# Tuning a helical minibinder against an archaeal HEPN domain-containing protein

Target sequence: MSHAKNKVEWCLNKAKKELQEGKKHRGLLKVDTNLEKAREHLSKAERNLKVTIYLQKGGYSDWCSISIFYMIYHCFLAILAKFGYETRNQECTFALIASLIEDKKIIISHDDLEKVSTLDITETQESPETAVNIREYYQYSTKMSLENKEYQELLLLAKSILDKTKETLEI

Starting binder, 70 residues: MEETEEEREERLIKELVQMAVEARKEFAEKKVNEESFEDPEDYEDVKYDIKESFGQQLESLLDKLDELSQ

Structure prediction before any mutation:
């Protein structure tokens, strides 16, 4: 069994255990297909596209990677809703998307998925060692800045994933 | 009496920056201490809580930025 499929099983078991304990789950549930929810996520992805363009035109391209990441993340949530999954955990979402790619149920490359994971603000390689003041961390965070060429490449990736999501939802 | 659209935009962008910096700082602190967790699942739960809090605040902020982009 692949690493992605092992993680999906872990996520499913985590949610089942937490629900049995009367807790709010932090994993993955198999549920009925919900195309209404899928369309809601697609709408939020479209919103994030507009916000990304707005931020870039306003001179805030350094922060567009955040809106781009969540644009794509809503695409993934739409796909999961189509395939009958509820997720409350980003790592579980990525594992399930990877599993669907492996099974050729969606046309997104593993390379593209890996590229998306580098946009996660919490997974940056330039994390400071210890707690630092806001000024020092702000200087560190400016290394997330996007040159215009990088912005255009990431925007194209996001638009490509949006189109593939619409195709998966048969829109 | 109310702030201008330009003032609102500047405030929302400052909020975005502050949220991003605080989230990265918190993740960095927890990652440095990852091995101090006796149960690996406790560390995973901490990561989840940080990401969930950031995501909820970001969704609200993105809605407000969308309103300005109209």
């Amino acid at each position: 069994m692949s690493h992605a499929k092992n993680k999906v099983e872990w996520c499913l078991n985590k949610a089942k255990k937490e629900l049995q304990e009367g807790k709010k789950h932090r994993g993955l549930l198999k549920v009925d297909t919900n195309l209404e929810k899928a369309r809601e996520h697609l709408s939020k992805a479209e919103r994030n596209l507009k916000v990304t363009i707005y931020l870039q035109k306003g001179g805030y391209s350094d922060w567009c990677s955040i809106s781009i990441f969540y644009m794509i993340y809503h695409c993934f949530l739409a796909i999961l809703a189509k395939f009958g999954y509820e997720t409350r955990n980003q790592e579980c979402t990525f594992a399930l998307i990877a599993s669907l790619i492996e099974d050729k149920k969606i046309i997104i490359s593993h390379d593209d998925l890996e590229k998306v994971s580098t946009l996660d603000i919490t997974e940056t390689q330039e994390s400071p060692e210890t707690a630092v003041n806001i000024r020092e961390y702000y200087q560190y965070s400016t290394k997330m800045s996007l040159e215009n060429k990088e912005y255009q490449e990431l925007l194209l990736l996001a638009k490509s994933i949006l189109d593939k999501t619409k195709e998966t939802l048969e829109i | 009496m109310e702030e201008t659209e330009e003032e609102r935009e500047e405030r929302l962008i400052k909020e975005l920056v502050q949220m991003a910096v605080e989230a990265r700082k918190e993740f960095a602190e927890k990652k440095v201490n990852e091995e101090s967790f006796e149960d690996p699942e406790d560390y995973e739960d901490v990561k989840y809580d940080i990401k969930e809090s950031f995501g909820q605040q970001l969704e609200s902020l993105l809605d407000k930025l969308d309103e300005l982009s109209q």

The site on the target includes a hydrophobic and aromatic surface (V51, Y54, Y60, W63, I66, Y70), basic residues (K14, R26, K44, R47, K50) and a loop from D120 to S127. The binder meets it with two helices.

Nothing here has been assayed: structures and binding effects alike are model predictions. Each mutant is built on the best design so far, called the reference, and compared with it. Mutations always belong to the binder.

## Contacts along the two helices

The first mutant combines L62V, D63Y and L68T. L62 rests against target R47 and V51, D63 pairs with target R47, and L68 grazes target Y54. Consider this set a large predicted loss of binding. No reliable pose emerges, possibly because it trims a packing side chain and removes a salt bridge at once.

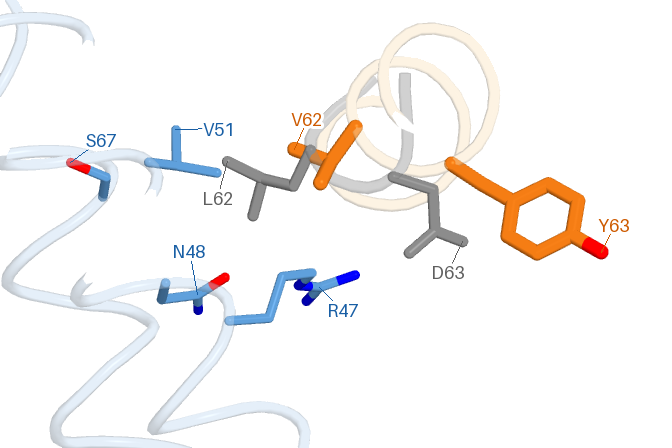
L62V and D63Y on the earlier pose, with old side chains gray, new ones orange and target R47, N48, V51 and S67 blue. Only one of the repeated predictions is pictured each time, with dashes for its possible hydrogen bonds; the text goes by what most predictions agree on, which may be fewer bonds.

Next come V17L, Y48I and E59D. V17 touches target W63 and Y138, Y48 lies against target R26, R88 and N89, and E59 bonds with target R47 and H74. If these go in, the reference is predicted to be outperformed, so all three carry forward.

L17 reaches target W63, I134 and Y137, while I48 keeps target R26 and N89. D59 forms salt bridges with both target K44 and R47. The extra charge pair and leucine's longer reach may help, though neither is isolated.

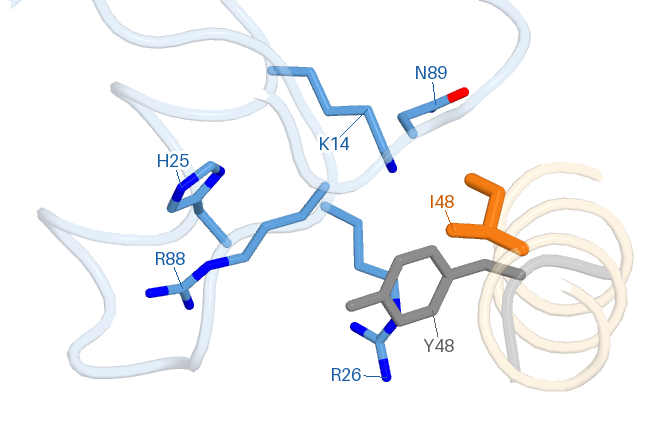
Y48I beside target R26, R88 and N89.

L17R, D45A and L68F alter that leucine, an aspartate paired with target K14 and R26, and the light contact with target Y54. When it comes to this trio, predicted binding gets much worse. Placement becomes uncertain, plausibly because a charge enters a hydrophobic patch while two salt bridges disappear.

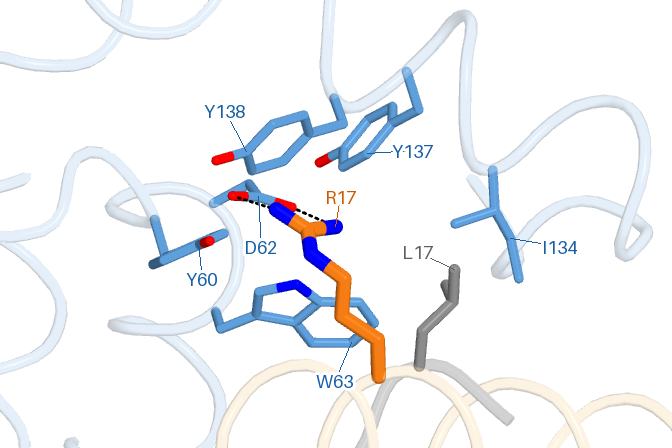
L17R near target W63, I134 and Y137.

I13Y, A28L and L68V follow. I13 leans on target Y60, A28 has no steady partner, and L68 skims target Y54. The takeaway is that modelled binding deteriorates sharply. Tyrosine may be too bulky at position 13, but there is no dependable pose to check.

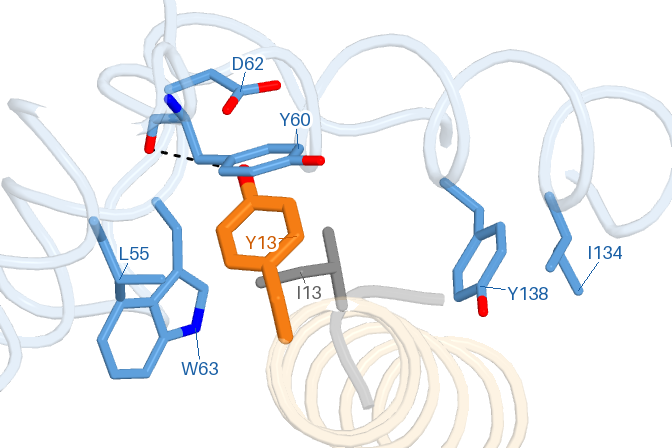
I13Y near target L55, Y60 and W63.

In K14Y, R24A and D45W, the old residues contact target I134, target I121 and the target K14/R26 pair, respectively. The combination is expected to weaken binding. The binder shifts: Y14 meets target Y60 and W63, and A24 has no lasting contact. W45 touches both basic residues without offsetting their charge, a likely cost.

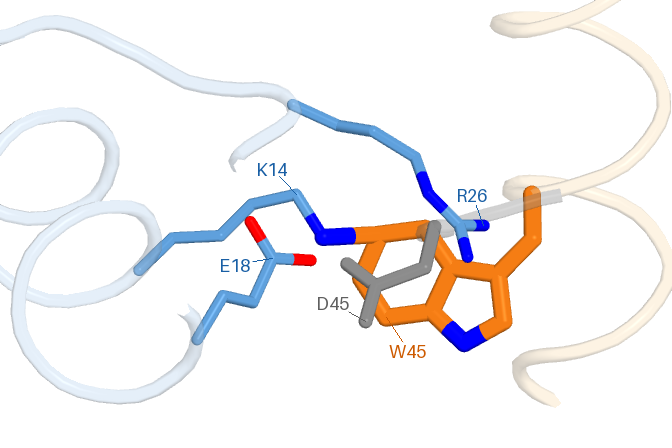
D45W beside target K14, E18 and R26.

## The target's tyrosines and basic patches

E9H, I13T and D63H change a hydrogen bond partner of target Y54, the packing on target Y60 and the salt bridge to target R47. Consider this mutant much weaker by prediction. It finds no clear pose, perhaps through losing both an acid's attraction and some hydrophobic surface.

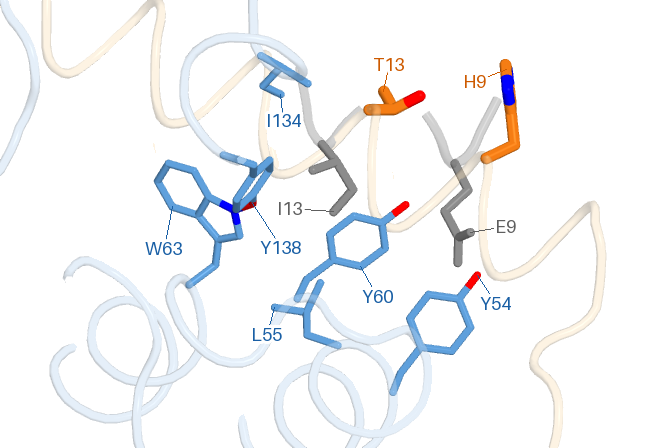
E9H and I13T on the earlier pose, near target Y54 and Y60.

I13V and R24L alter contacts with target Y60 and I121, while D59E lengthens the acid facing target K44 and R47. If they go ahead, the reference remains by far the better predicted binder. No trustworthy pose explains why. The starting design docks with E59, so that reversal alone seems an incomplete explanation.

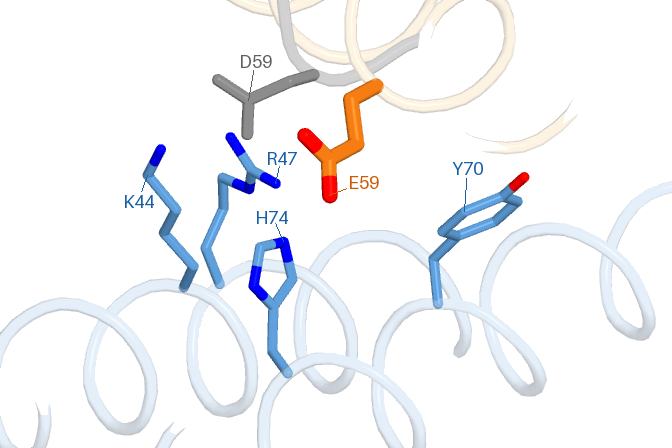
D59E on the earlier pose, with target K44, R47 and H74.

E9P comes with D66N. E9 hydrogen bonds to target Y54, and D66 touches target R47 and pairs with target K50. As for computed binding, it gets far worse. The pose shifts, and both new residues keep their packing but lose their polar bonds. Proline may also disturb the first helix.

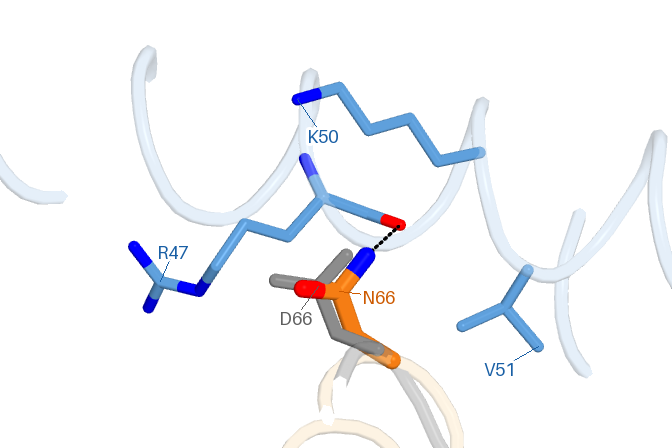
D66N beside target R47, K50 and V51.

D49Q and D63Y replace the acids paired with target R26 and R47. Here the takeaway is a steep predicted decline. The binder cannot be placed with confidence, consistent with those arginines favoring negative partners.

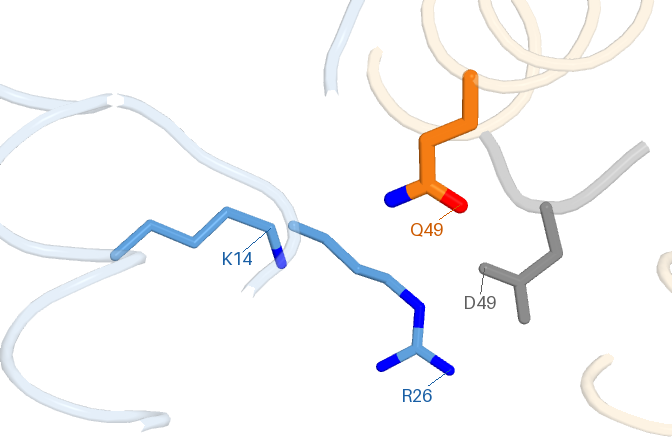
D49Q on the earlier pose, near target K14 and R26.

F27L changes a contact with target T122, and D59W replaces the acid bridging target K44 and R47. Together they are expected to weaken binding greatly. The pose is again unresolved; a bulky, neutral indole probably suits that basic patch poorly.

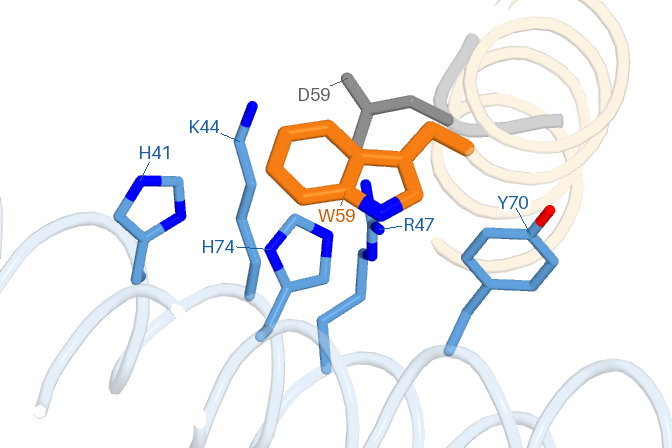
D59W on the earlier pose, among target K44, R47, Y70 and H74.

K14E and L62F replace a lysine touching target I134 and a leucine against target R47 and V51. Consider this pair a large predicted gain: the mutant becomes the reference.

E14 forms a salt bridge with target R135, and F62 spreads across target R47, N48, I66, S67 and Y70. Binder R24 also gains a salt bridge to target E126. The ring probably fills space that leucine leaves open, although the charge reversal could contribute as much.

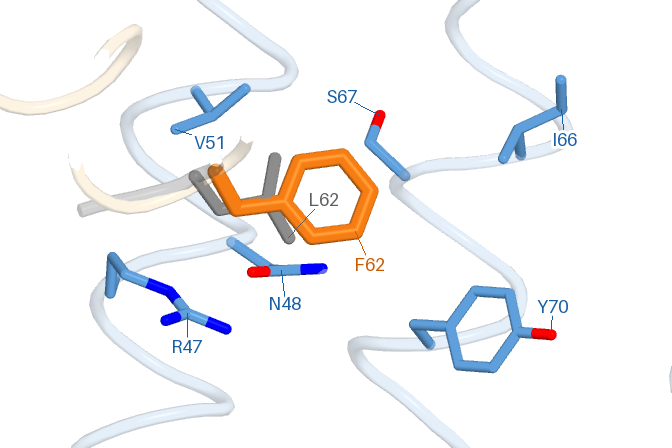
L62F among target R47, N48, I66, S67 and Y70.

## The target's loop and the interface edges

Now take A20M, R24I and G55H. A20 lacks a steady contact, R24 engages target I121, T124, E126 and I134, and G55 brushes target Y70. If these go in, the reference is predicted to be roughly matched, and it stays. I24 gives up the loop, while M20 meets target W63 and H55 hydrogen bonds to target Y70 and Q90. Gains and losses may cancel.

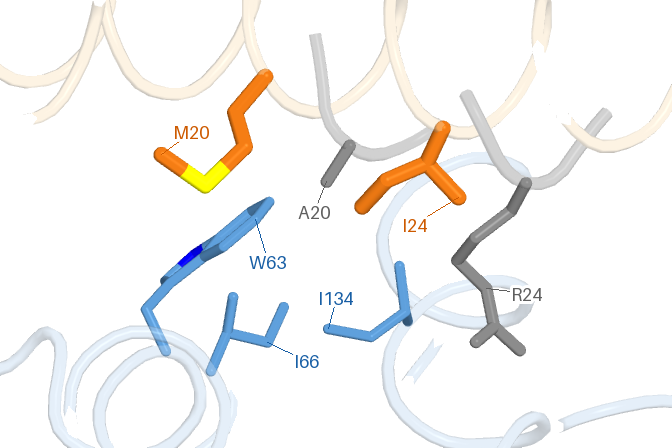
R24I and A20M near target W63, I66 and I134, with the old binder laid onto the new pose.

K51T and S69A follow. K51 touches target Q90 and pairs with target D120 and E123, while S69 rests on target Y54. When it comes to modelled binding, things get much worse. T51 and A69 retain the packing, so the two lost salt bridges are the likeliest cause.

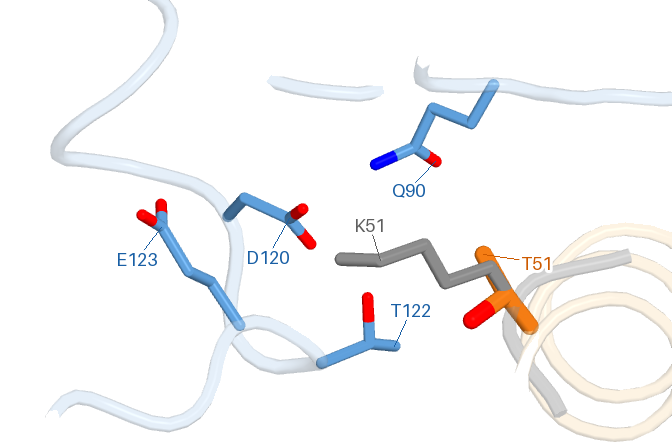
K51T beside target Q90, D120 and E123.

A28E and D45N change an alanine now against target P128 and the acid paired with target K14 and R26. The predicted takeaway is that binding deteriorates badly. E28 only skims target S127 and P128. N45 hydrogen bonds to target K14 and still touches target R26, probably a poor exchange for two charge pairs.

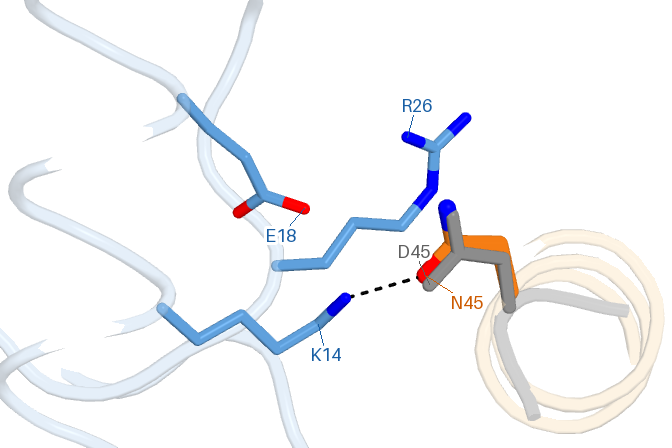
D45N beside target K14, E18 and R26.

E10R and A28E alter a faint contact with target Y60 and the same packing on target P128. This pair is expected to weaken binding. R10 hydrogen bonds to target Y60 and the backbone of target G58, and E28 keeps the proline contact. However, binder E9 loses target Y60 and binder L16 loses target W63. The mixed contacts give no clear explanation.

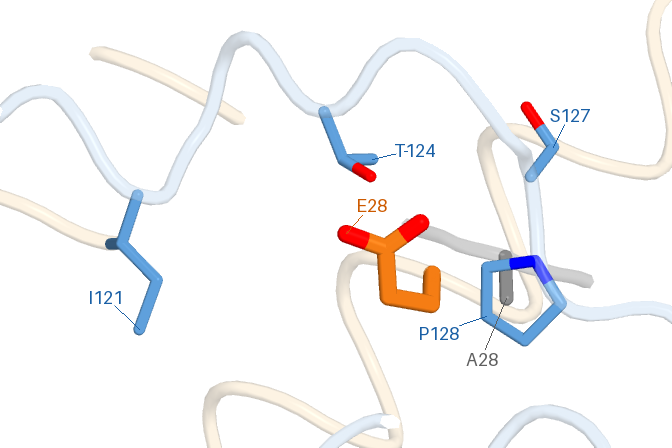
A28E near target S127 and P128, with the old binder laid onto the new pose.

F27Y, K31R and D63E are conservative swaps at residues contacting target E123, Q125 and R47, respectively. Consider them about neutral for predicted binding; the reference stays. Y27 adds a hydrogen bond to target E123, R31 bonds to the backbone of target T124 through E126, and E63 keeps its salt bridge. Bonds to an exposed loop may gain little because water competes for them.

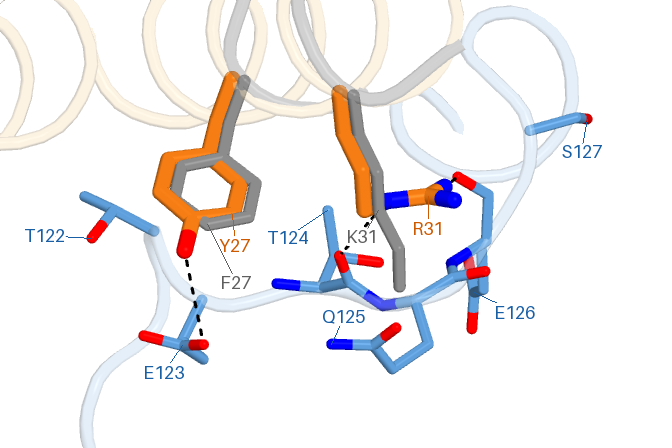
K31R and F27Y along target residues T122 to S127.

## What this target wants

The best design carries K14E, V17L, Y48I, E59D and L62F. It has a confidently modelled interface and is predicted to bind far better than the start.

Final sequence: MEETEEEREERLIEELLQMAVEARKEFAEKKVNEESFEDPEDYEDVKIDIKESFGQQLDSLFDKLDELSQ

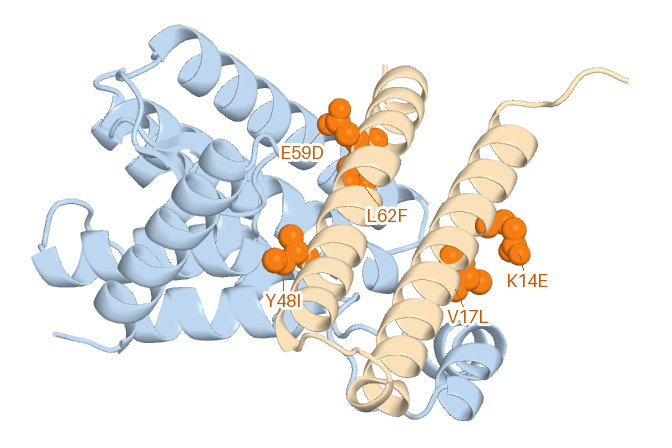
The final complex, with the target pale blue, the binder pale orange and side chains that differ from the start as orange spheres.

Every mutant changes several residues, so single-position preferences are inferences. The predictions favor a hydrophobic center, with binder I13, L16 and L17 around target W63, and binder F54, L58 and F62 around target Y70.

Around that center, they favor complementary charges: binder acids at 45 and 49 for the target K14/R26 patch, at 59, 63 and 66 for target K44/R47/K50, and at 14 for target R135. Binder K51 supplies a positive partner for the acidic loop.

Glutamate appears acceptable at binder position 63, and binder R24 looks replaceable when new contacts form elsewhere. The predictions disfavor combinations that neutralize the salt-bridging acids or binder K51, replace binder E9 or I13, or put a charge at binder position 17 or 28.